Biochemist: The target is a bacterial helix-turn-helix motif protein.

Target sequence: MATPLGEKIRELRKAKGYTLDRLAELTESSKSYIWELENKSPPRPSADKIAKIAAALGVTADYLIDPTETMGVEDATDNAFFRKYRKMDPATKDKVRRMVDLLGEDE

Starting minibinder: SGEAIREALRLFYQALNFAELGDPEGTIYNAREFLAHVRRVLPRSPEAARQIHTLFAEIMLEAMRKKAAADGYTEASLRSVRELEEFFAQ

Predicted starting complex, target first:
């Protein structure tokens, strides 16, 4: 029986278009371990492993580990980005804004 | 387009997450995706694409270097920074 953590990992992975192999590579895990996380009830991964999985999937670790969090995939990704953007120093925010401006020049 | 910008920001964020973890392989994987996406959406704007590459590299290296400092500049953390520097120097 899949856990809430495993269900979230599976949904996010599929939304990103990652195979089990690709997510395993990005998280320094075996394919079988990722499969087990998604489909079984293994012990909770270490904090380091949770952080790598969250990084690869573009969400916060809190979103992954909180069984009551039911936010949809797109909203969870946007929320994670928003939280990080708010913490950026002004110089980094300016660089991000400049990149966005440059991406819009072709239009 | 607005969707093209959203996709670029998603790829940027994913790369930054790995850079903040001090993980050069995850950073580089997502950096390749980001830079390829930029080339696809700005095929006739090489100067804009080049400026984006520079800004992106600066952000990723700053994050990786901050992580290295937080880790105490261990041999592994410095090696991770060098690997990312070499990637962007290509």
């Amino acid at each position: 029986m899949a856990t809430p953590l495993g269900e979230k990992i599976r949904e996010l992975r599929k939304a990103k278009g990652y195979t089990l192999d690709r997510l395993a590579e990005l998280t320094e895990s075996s394919k079988s371990y990722i499969w087990e996380l998604e489909n079984k009830s293994p012990p909770r991964p270490s904090a380091d492993k949770i952080a790598k999985i969250a990084a690869a999937l573009g969400v916060t670790a809190d979103y992954l580990i909180d069984p009551t969090e039911t936010m949809g995939v797109e909203d969870a990704t946007d929320n994670a980005f928003f939280r990080k953007y708010r913490k950026m120093d002004p110089a980094t925010k300016d660089k991000v804004r400049r990149m966005v401006d440059l991406l819009g020049e072709d239009e | 387009s607005g969707e093209a910008i959203r996709e670029a920001l998603r790829l940027f964020y994913q790369a930054l997450n790995f850079a903040e973890l001090g993980d050069p392989e995850g950073t580089i994987y997502n950096a390749r995706e980001f830079l390829a996406h930029v080339r696809r959406v700005l095929p006739r704007s090489p100067e804009a694409a080049r400026q984006i590459h520079t800004l992106f590299a600066e952000i990723m290296l700053e994050a990786m270097r901050k992580k290295a400092a937080a880790d105490g500049y261990t041999e592994a953390s410095l090696r991770s920074v060098r690997e990312l520097e070499e990637f962007f120097a290509q």

Structural biologist: Every structure and binding outcome here comes from computational prediction rather than measurement.

Biochemist: What does E58W do in the binder's third helix?

Structural biologist: Predicted affinity is about the same. Tryptophan still rests against target K95 but gives up glutamate's salt bridge to it, while binder R6 gains one to target E74. The starting design remains our reference.

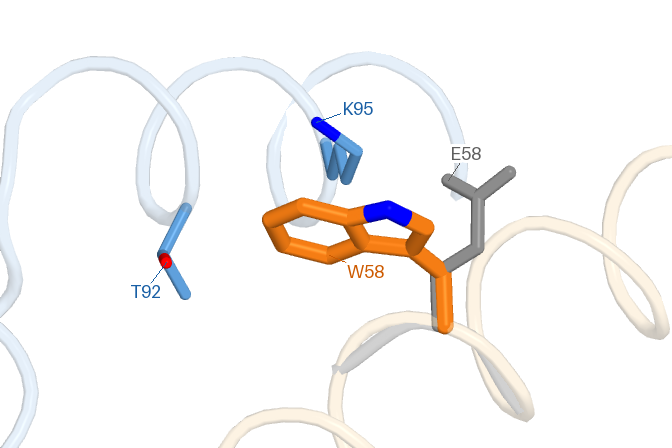
E58W near target T92 and K95, with the old side chain gray, the new one orange and target residues blue. These views use one predicted model apiece and draw its polar contacts as dashes; some don't hold up in repeat predictions, and the text doesn't count them.

Biochemist: And Q14P and F18S in helix 1, with Y29F in helix 2?

Structural biologist: The design roughly ties the reference in silico. Proline touches target A15 instead of K16. Serine trades packing against target L26, A55 and A56 for a hydrogen bond to the G17 backbone, and binder F29 has no lasting partner. Gains and losses may offset each other.

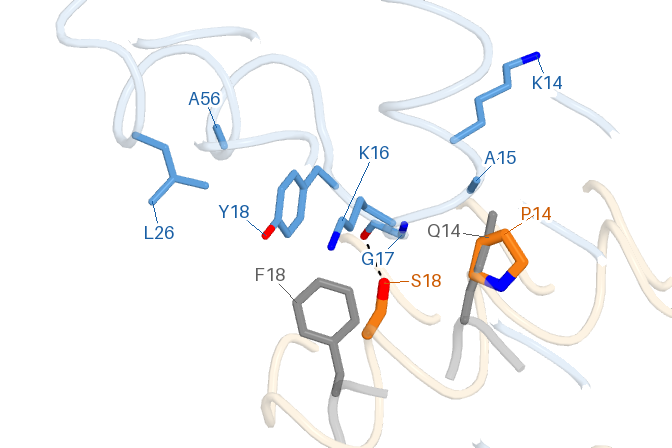
Q14P and F18S amid target A15, K16, G17, L26 and A56.

Biochemist: What about I5K, F12D and V38A?

Structural biologist: Predicted affinity hardly moves. Lysine still meets target V100, and alanine, like valine, only grazes target L103. Aspartate loses most of phenylalanine's hydrophobic contact with target F81, M88, V96 and M99. Binder F34 now reaches M99, but the contacts don't really explain this tolerance.

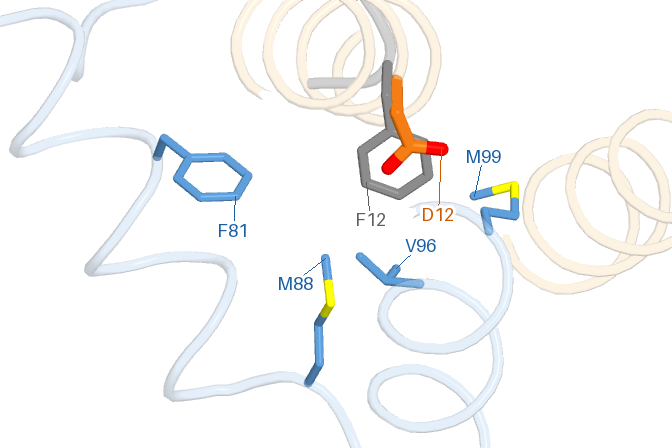
F12D facing target F81, M88, V96 and M99.

Biochemist: How does R6K fare in helix 1?

Structural biologist: It performs much like the reference in silico. Lysine preserves the positive charge and the salt bridge to target D78, so either basic residue seems to serve.

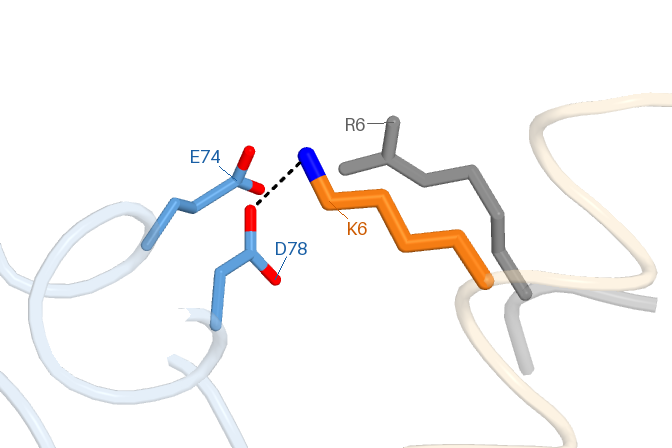
R6K beside target E74 and D78.

Biochemist: And Y29D in helix 2?

Structural biologist: There is little change in predicted affinity. Tyrosine's packing against target R22 and L26 gives way to a salt bridge with R22, perhaps an even exchange. The reference is still the starting design.

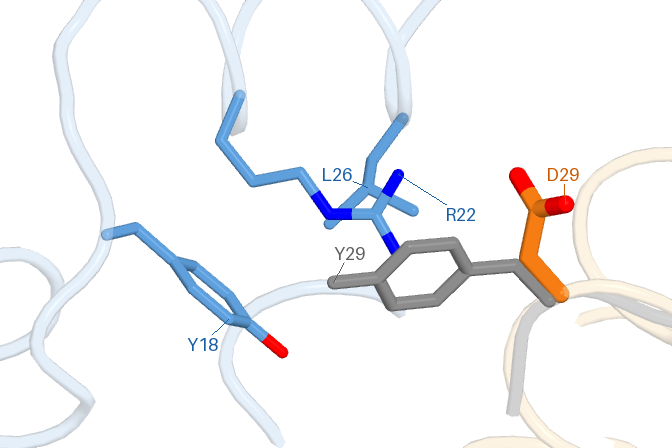
Y29D with target Y18, R22 and L26.

Biochemist: What happens with Q14L in helix 1?

Structural biologist: Predicted affinity increases. Leucine loses glutamine's hydrogen bond to target K16 but still lies against it, and binder N17 gains a hydrogen bond to the target's A55 backbone. A sizeable nonpolar side chain may suit lysine's hydrocarbon stem. This becomes the reference.

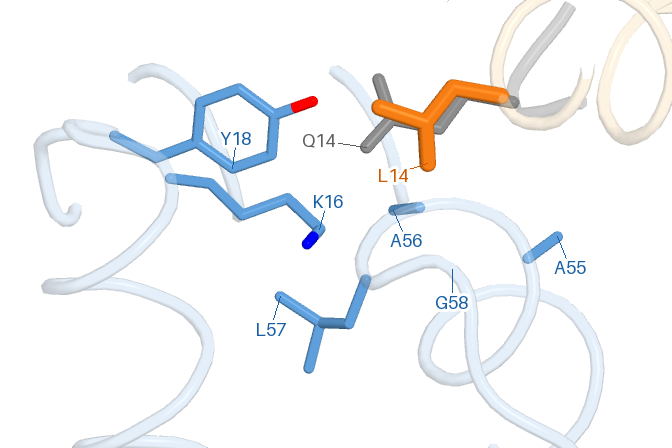
Q14L near target K16, A55 and A56.

Biochemist: How about Y13D, P43D and E58W?

Structural biologist: That design underperforms badly in silico. In helix 1, binder Y13 nestles among target G58, A80, F81 and K84, whereas aspartate reaches only F81. Loop position 43 loses a faint contact with target D106, and tryptophan again forfeits the bridge to target K95. Since E58W was tolerated alone, a charge in tyrosine's largely nonpolar site is a plausible cause, though it isn't isolated.

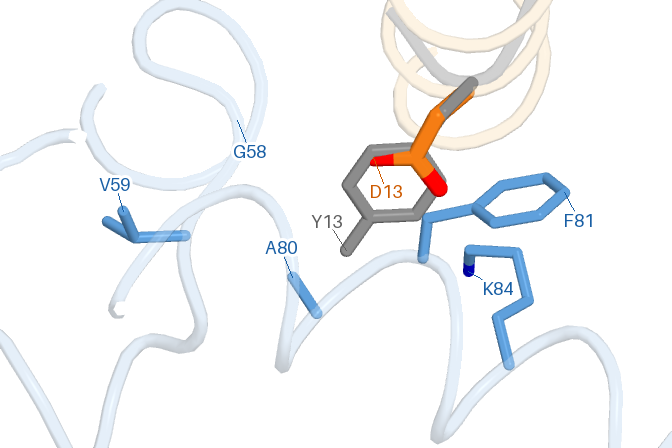
Y13D among target G58, A80, F81 and K84.

Biochemist: What does I52V do in helix 3?

Structural biologist: Predicted affinity holds about steady. The shorter valine keeps target M99 and L102 but loses L103, which binder V38 picks up, possibly compensating. The reference retains isoleucine.

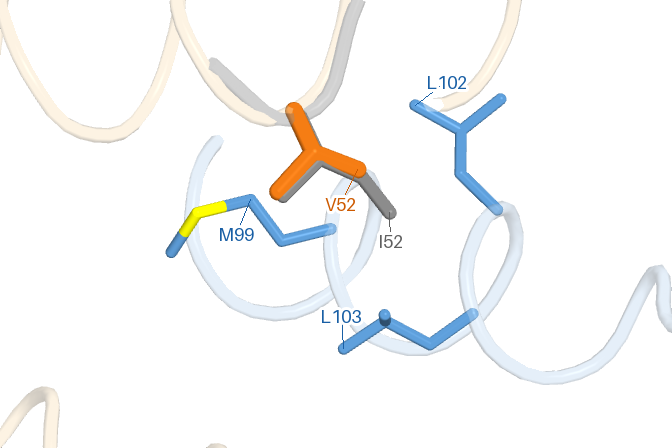
I52V against target M99, L102 and L103.

Biochemist: And R10H in helix 1?

Structural biologist: It outperforms the reference in silico. Arginine puts a positive charge near target K16. Histidine, usually neutral, instead contacts target T77 and hydrogen-bonds to D78. Both the relief of repulsion and the new contacts probably help. R10H joins Q14L in the reference.

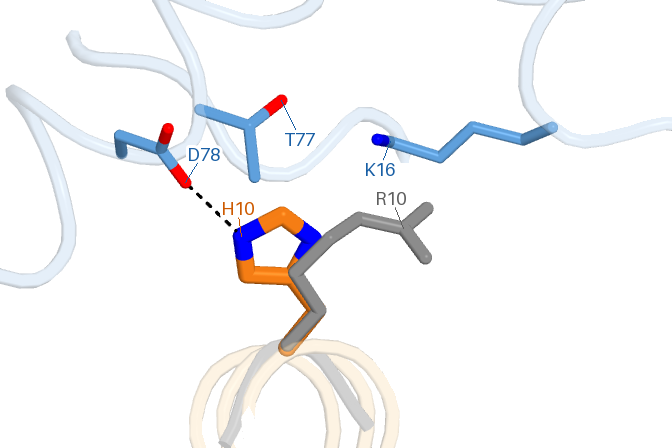
R10H with target K16, T77 and D78.

Biochemist: What comes of L9K, L42Y and F56I?

Structural biologist: Predicted affinity decreases sharply. Lysine in helix 1 keeps target F81 and forms a salt bridge to D78, but loses V100. The loop tyrosine retains target L103 without D106, and position 56 still only brushes target M99. Burying a charge beside F81 could be costly, but the three mutations can't be separated.

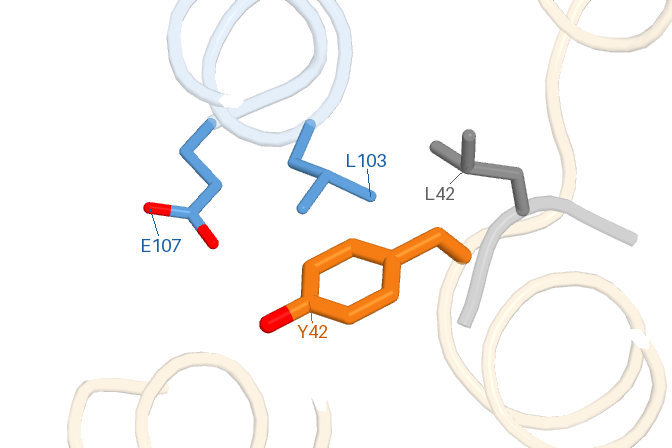
L42Y near target L103 and E107, with the old binder overlaid on the new pose.

Biochemist: And R6L, F56Y and E58D?

Structural biologist: This combination underperforms in silico. Leucine cannot make arginine's salt bridges to target E74 and D78, and the shorter aspartate scarcely reaches target K95. Tyrosine makes fuller contact with target M99, apparently too little to repay the lost charge pairs.

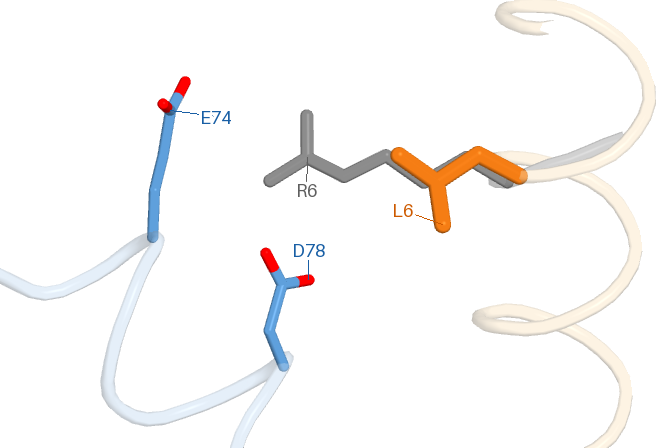
R6L beside target E74 and D78.

Biochemist: What about N17K, L21Y and D23R, around the end of helix 1?

Structural biologist: There is a large decrease in predicted affinity. Lysine abandons asparagine's hydrogen bond to the target's A55 backbone and touches M71. Tyrosine loses leucine's contact with target K52, and arginine pairs with target E69, where aspartate paired with K52. Such different partners suggest that the binder has shifted.

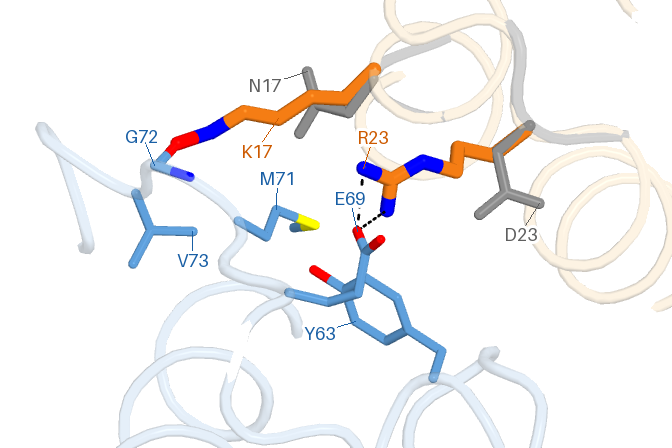
N17K and D23R near target E69 and M71, with the old binder overlaid on the new pose.

Biochemist: How does E25K fare in the binder's second helix?

Structural biologist: It comes out about level in silico. The mutation removes a like-charge encounter with the target's own E25, but lysine hardly engages that residue, and binder D23 loses its bridge to target K52. It isn't kept.

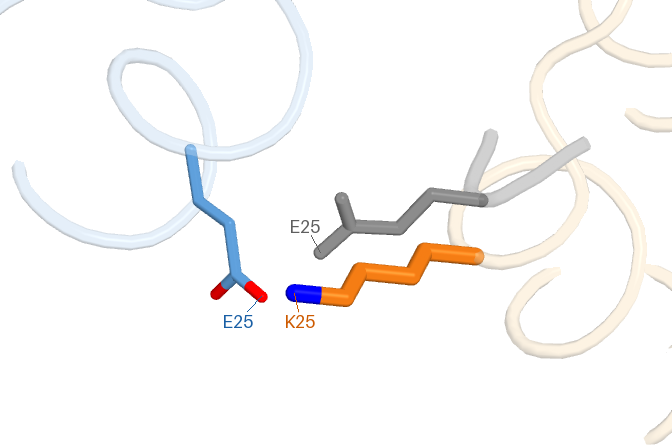
Binder mutation E25K opposite target E25.

Biochemist: And Y13L, F18M and D23N?

Structural biologist: The design outperforms the reference by a wide margin in silico. Leucine keeps tyrosine's partners, target G58, A80, F81 and K84, while methionine keeps phenylalanine's, target L26, A55 and A56. Asparagine gives up the bridge to target K52, but escapes repulsion from E28 and hydrogen-bonds to the L26 backbone. Binder N17 also gains a hydrogen bond to target K84. Slimmer side chains and charge relief may both contribute, and all three mutations enter the reference together.

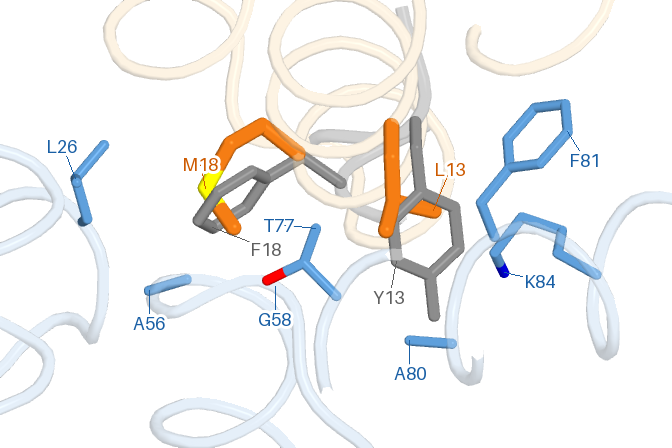
Y13L and F18M against target L26, A56, G58, A80, F81 and K84.

Biochemist: What do F12L, M18Y and L42V do?

Structural biologist: Predicted affinity decreases steeply. Leucine retains target M99 but loses F81, M88 and V96. Tyrosine loses target A55, while valine keeps target L103 and D106. It is tempting to blame position 12, yet the earlier design containing F12D held level, so the other mutations or the changed background may matter.

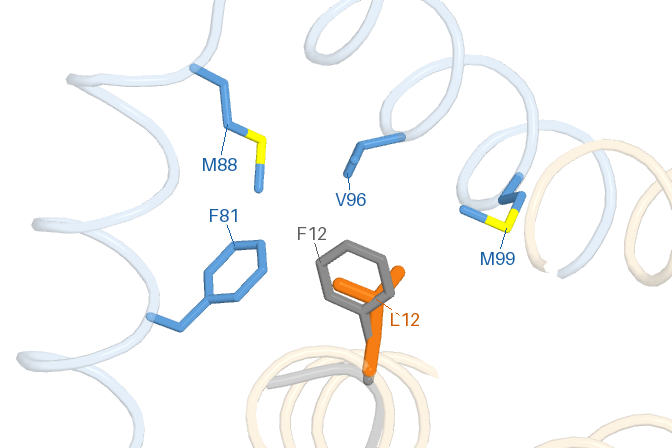
F12L facing target F81, M88, V96 and M99.

Biochemist: How about L16M in helix 1?

Structural biologist: Predicted affinity is essentially unchanged. Methionine keeps leucine's contact with target K84 and extends to M88, with no evident benefit. Leucine stays.

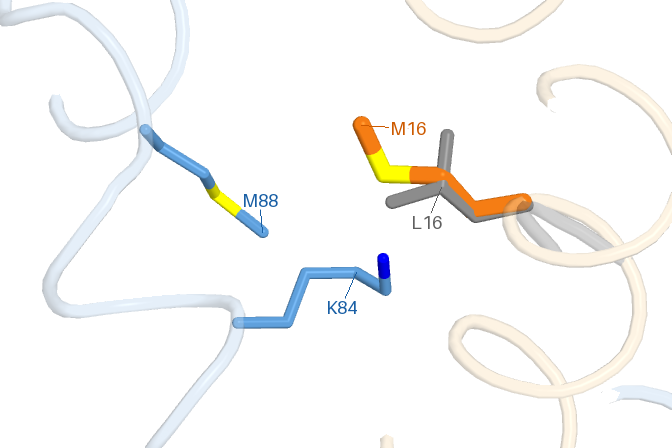
L16M beside target K84 and M88.

Biochemist: And H10N, L13F and S45R?

Structural biologist: That set underperforms the reference in silico. Asparagine hydrogen-bonds to target K16, surrendering histidine's contacts with target E74, T77 and D78. Phenylalanine keeps leucine's partners, though binder N17 loses its bond to target K84. The loop arginine, replacing a serine that skims target D106, bridges to E105 and bonds to the L102 backbone. The losses along helix 1 seem to outweigh those gains.

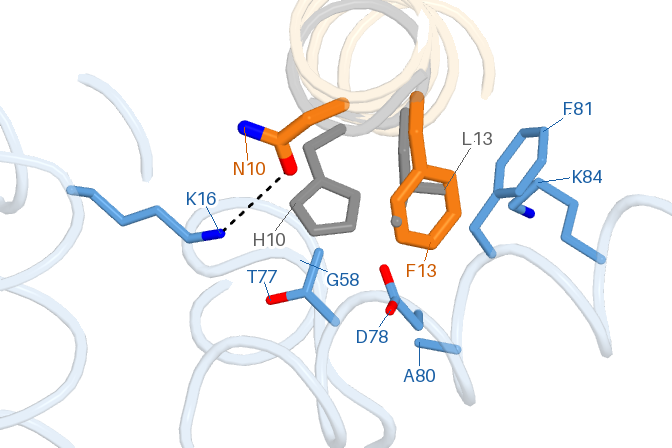
L13F and H10N among target K16, T77, D78, F81 and K84.

Biochemist: Which design is best overall?

Structural biologist: The one carrying R10H, Y13L, Q14L, F18M and D23N. It far outperforms the start in silico, and its interface is predicted with confidence.

Its sequence: SGEAIREALHLFLLALNMAELGNPEGTIYNAREFLAHVRRVLPRSPEAARQIHTLFAEIMLEAMRKKAAADGYTEASLRSVRELEEFFAQ

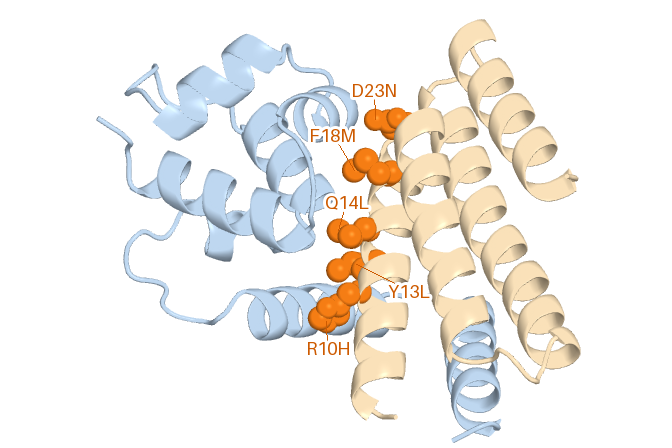
The final complex, with the target pale blue, the binder pale orange and side chains that differ from the start as orange spheres.

Biochemist: So what does this target want from a binder?

Structural biologist: The predictions favor nonpolar side chains along helix 1: leucine at 14 against target K16 and, with support only from combined mutations, leucines at 9 and 13 beside target F81 and methionine at 18 against target L26. Binder F12, I52 and L55 cover the hydrophobic patch around target M99, though the evidence on F12 is mixed.

Around that core, they favor arginine or lysine at binder position 6 and histidine at 10, facing target D78, plus asparagines at 17 and 23 to hydrogen-bond with the target's backbone. They argue against like charges near target K16 and perhaps E28. Designs that put a charge at binder position 9, 13 or 17 fare poorly in silico, although each carries other mutations too.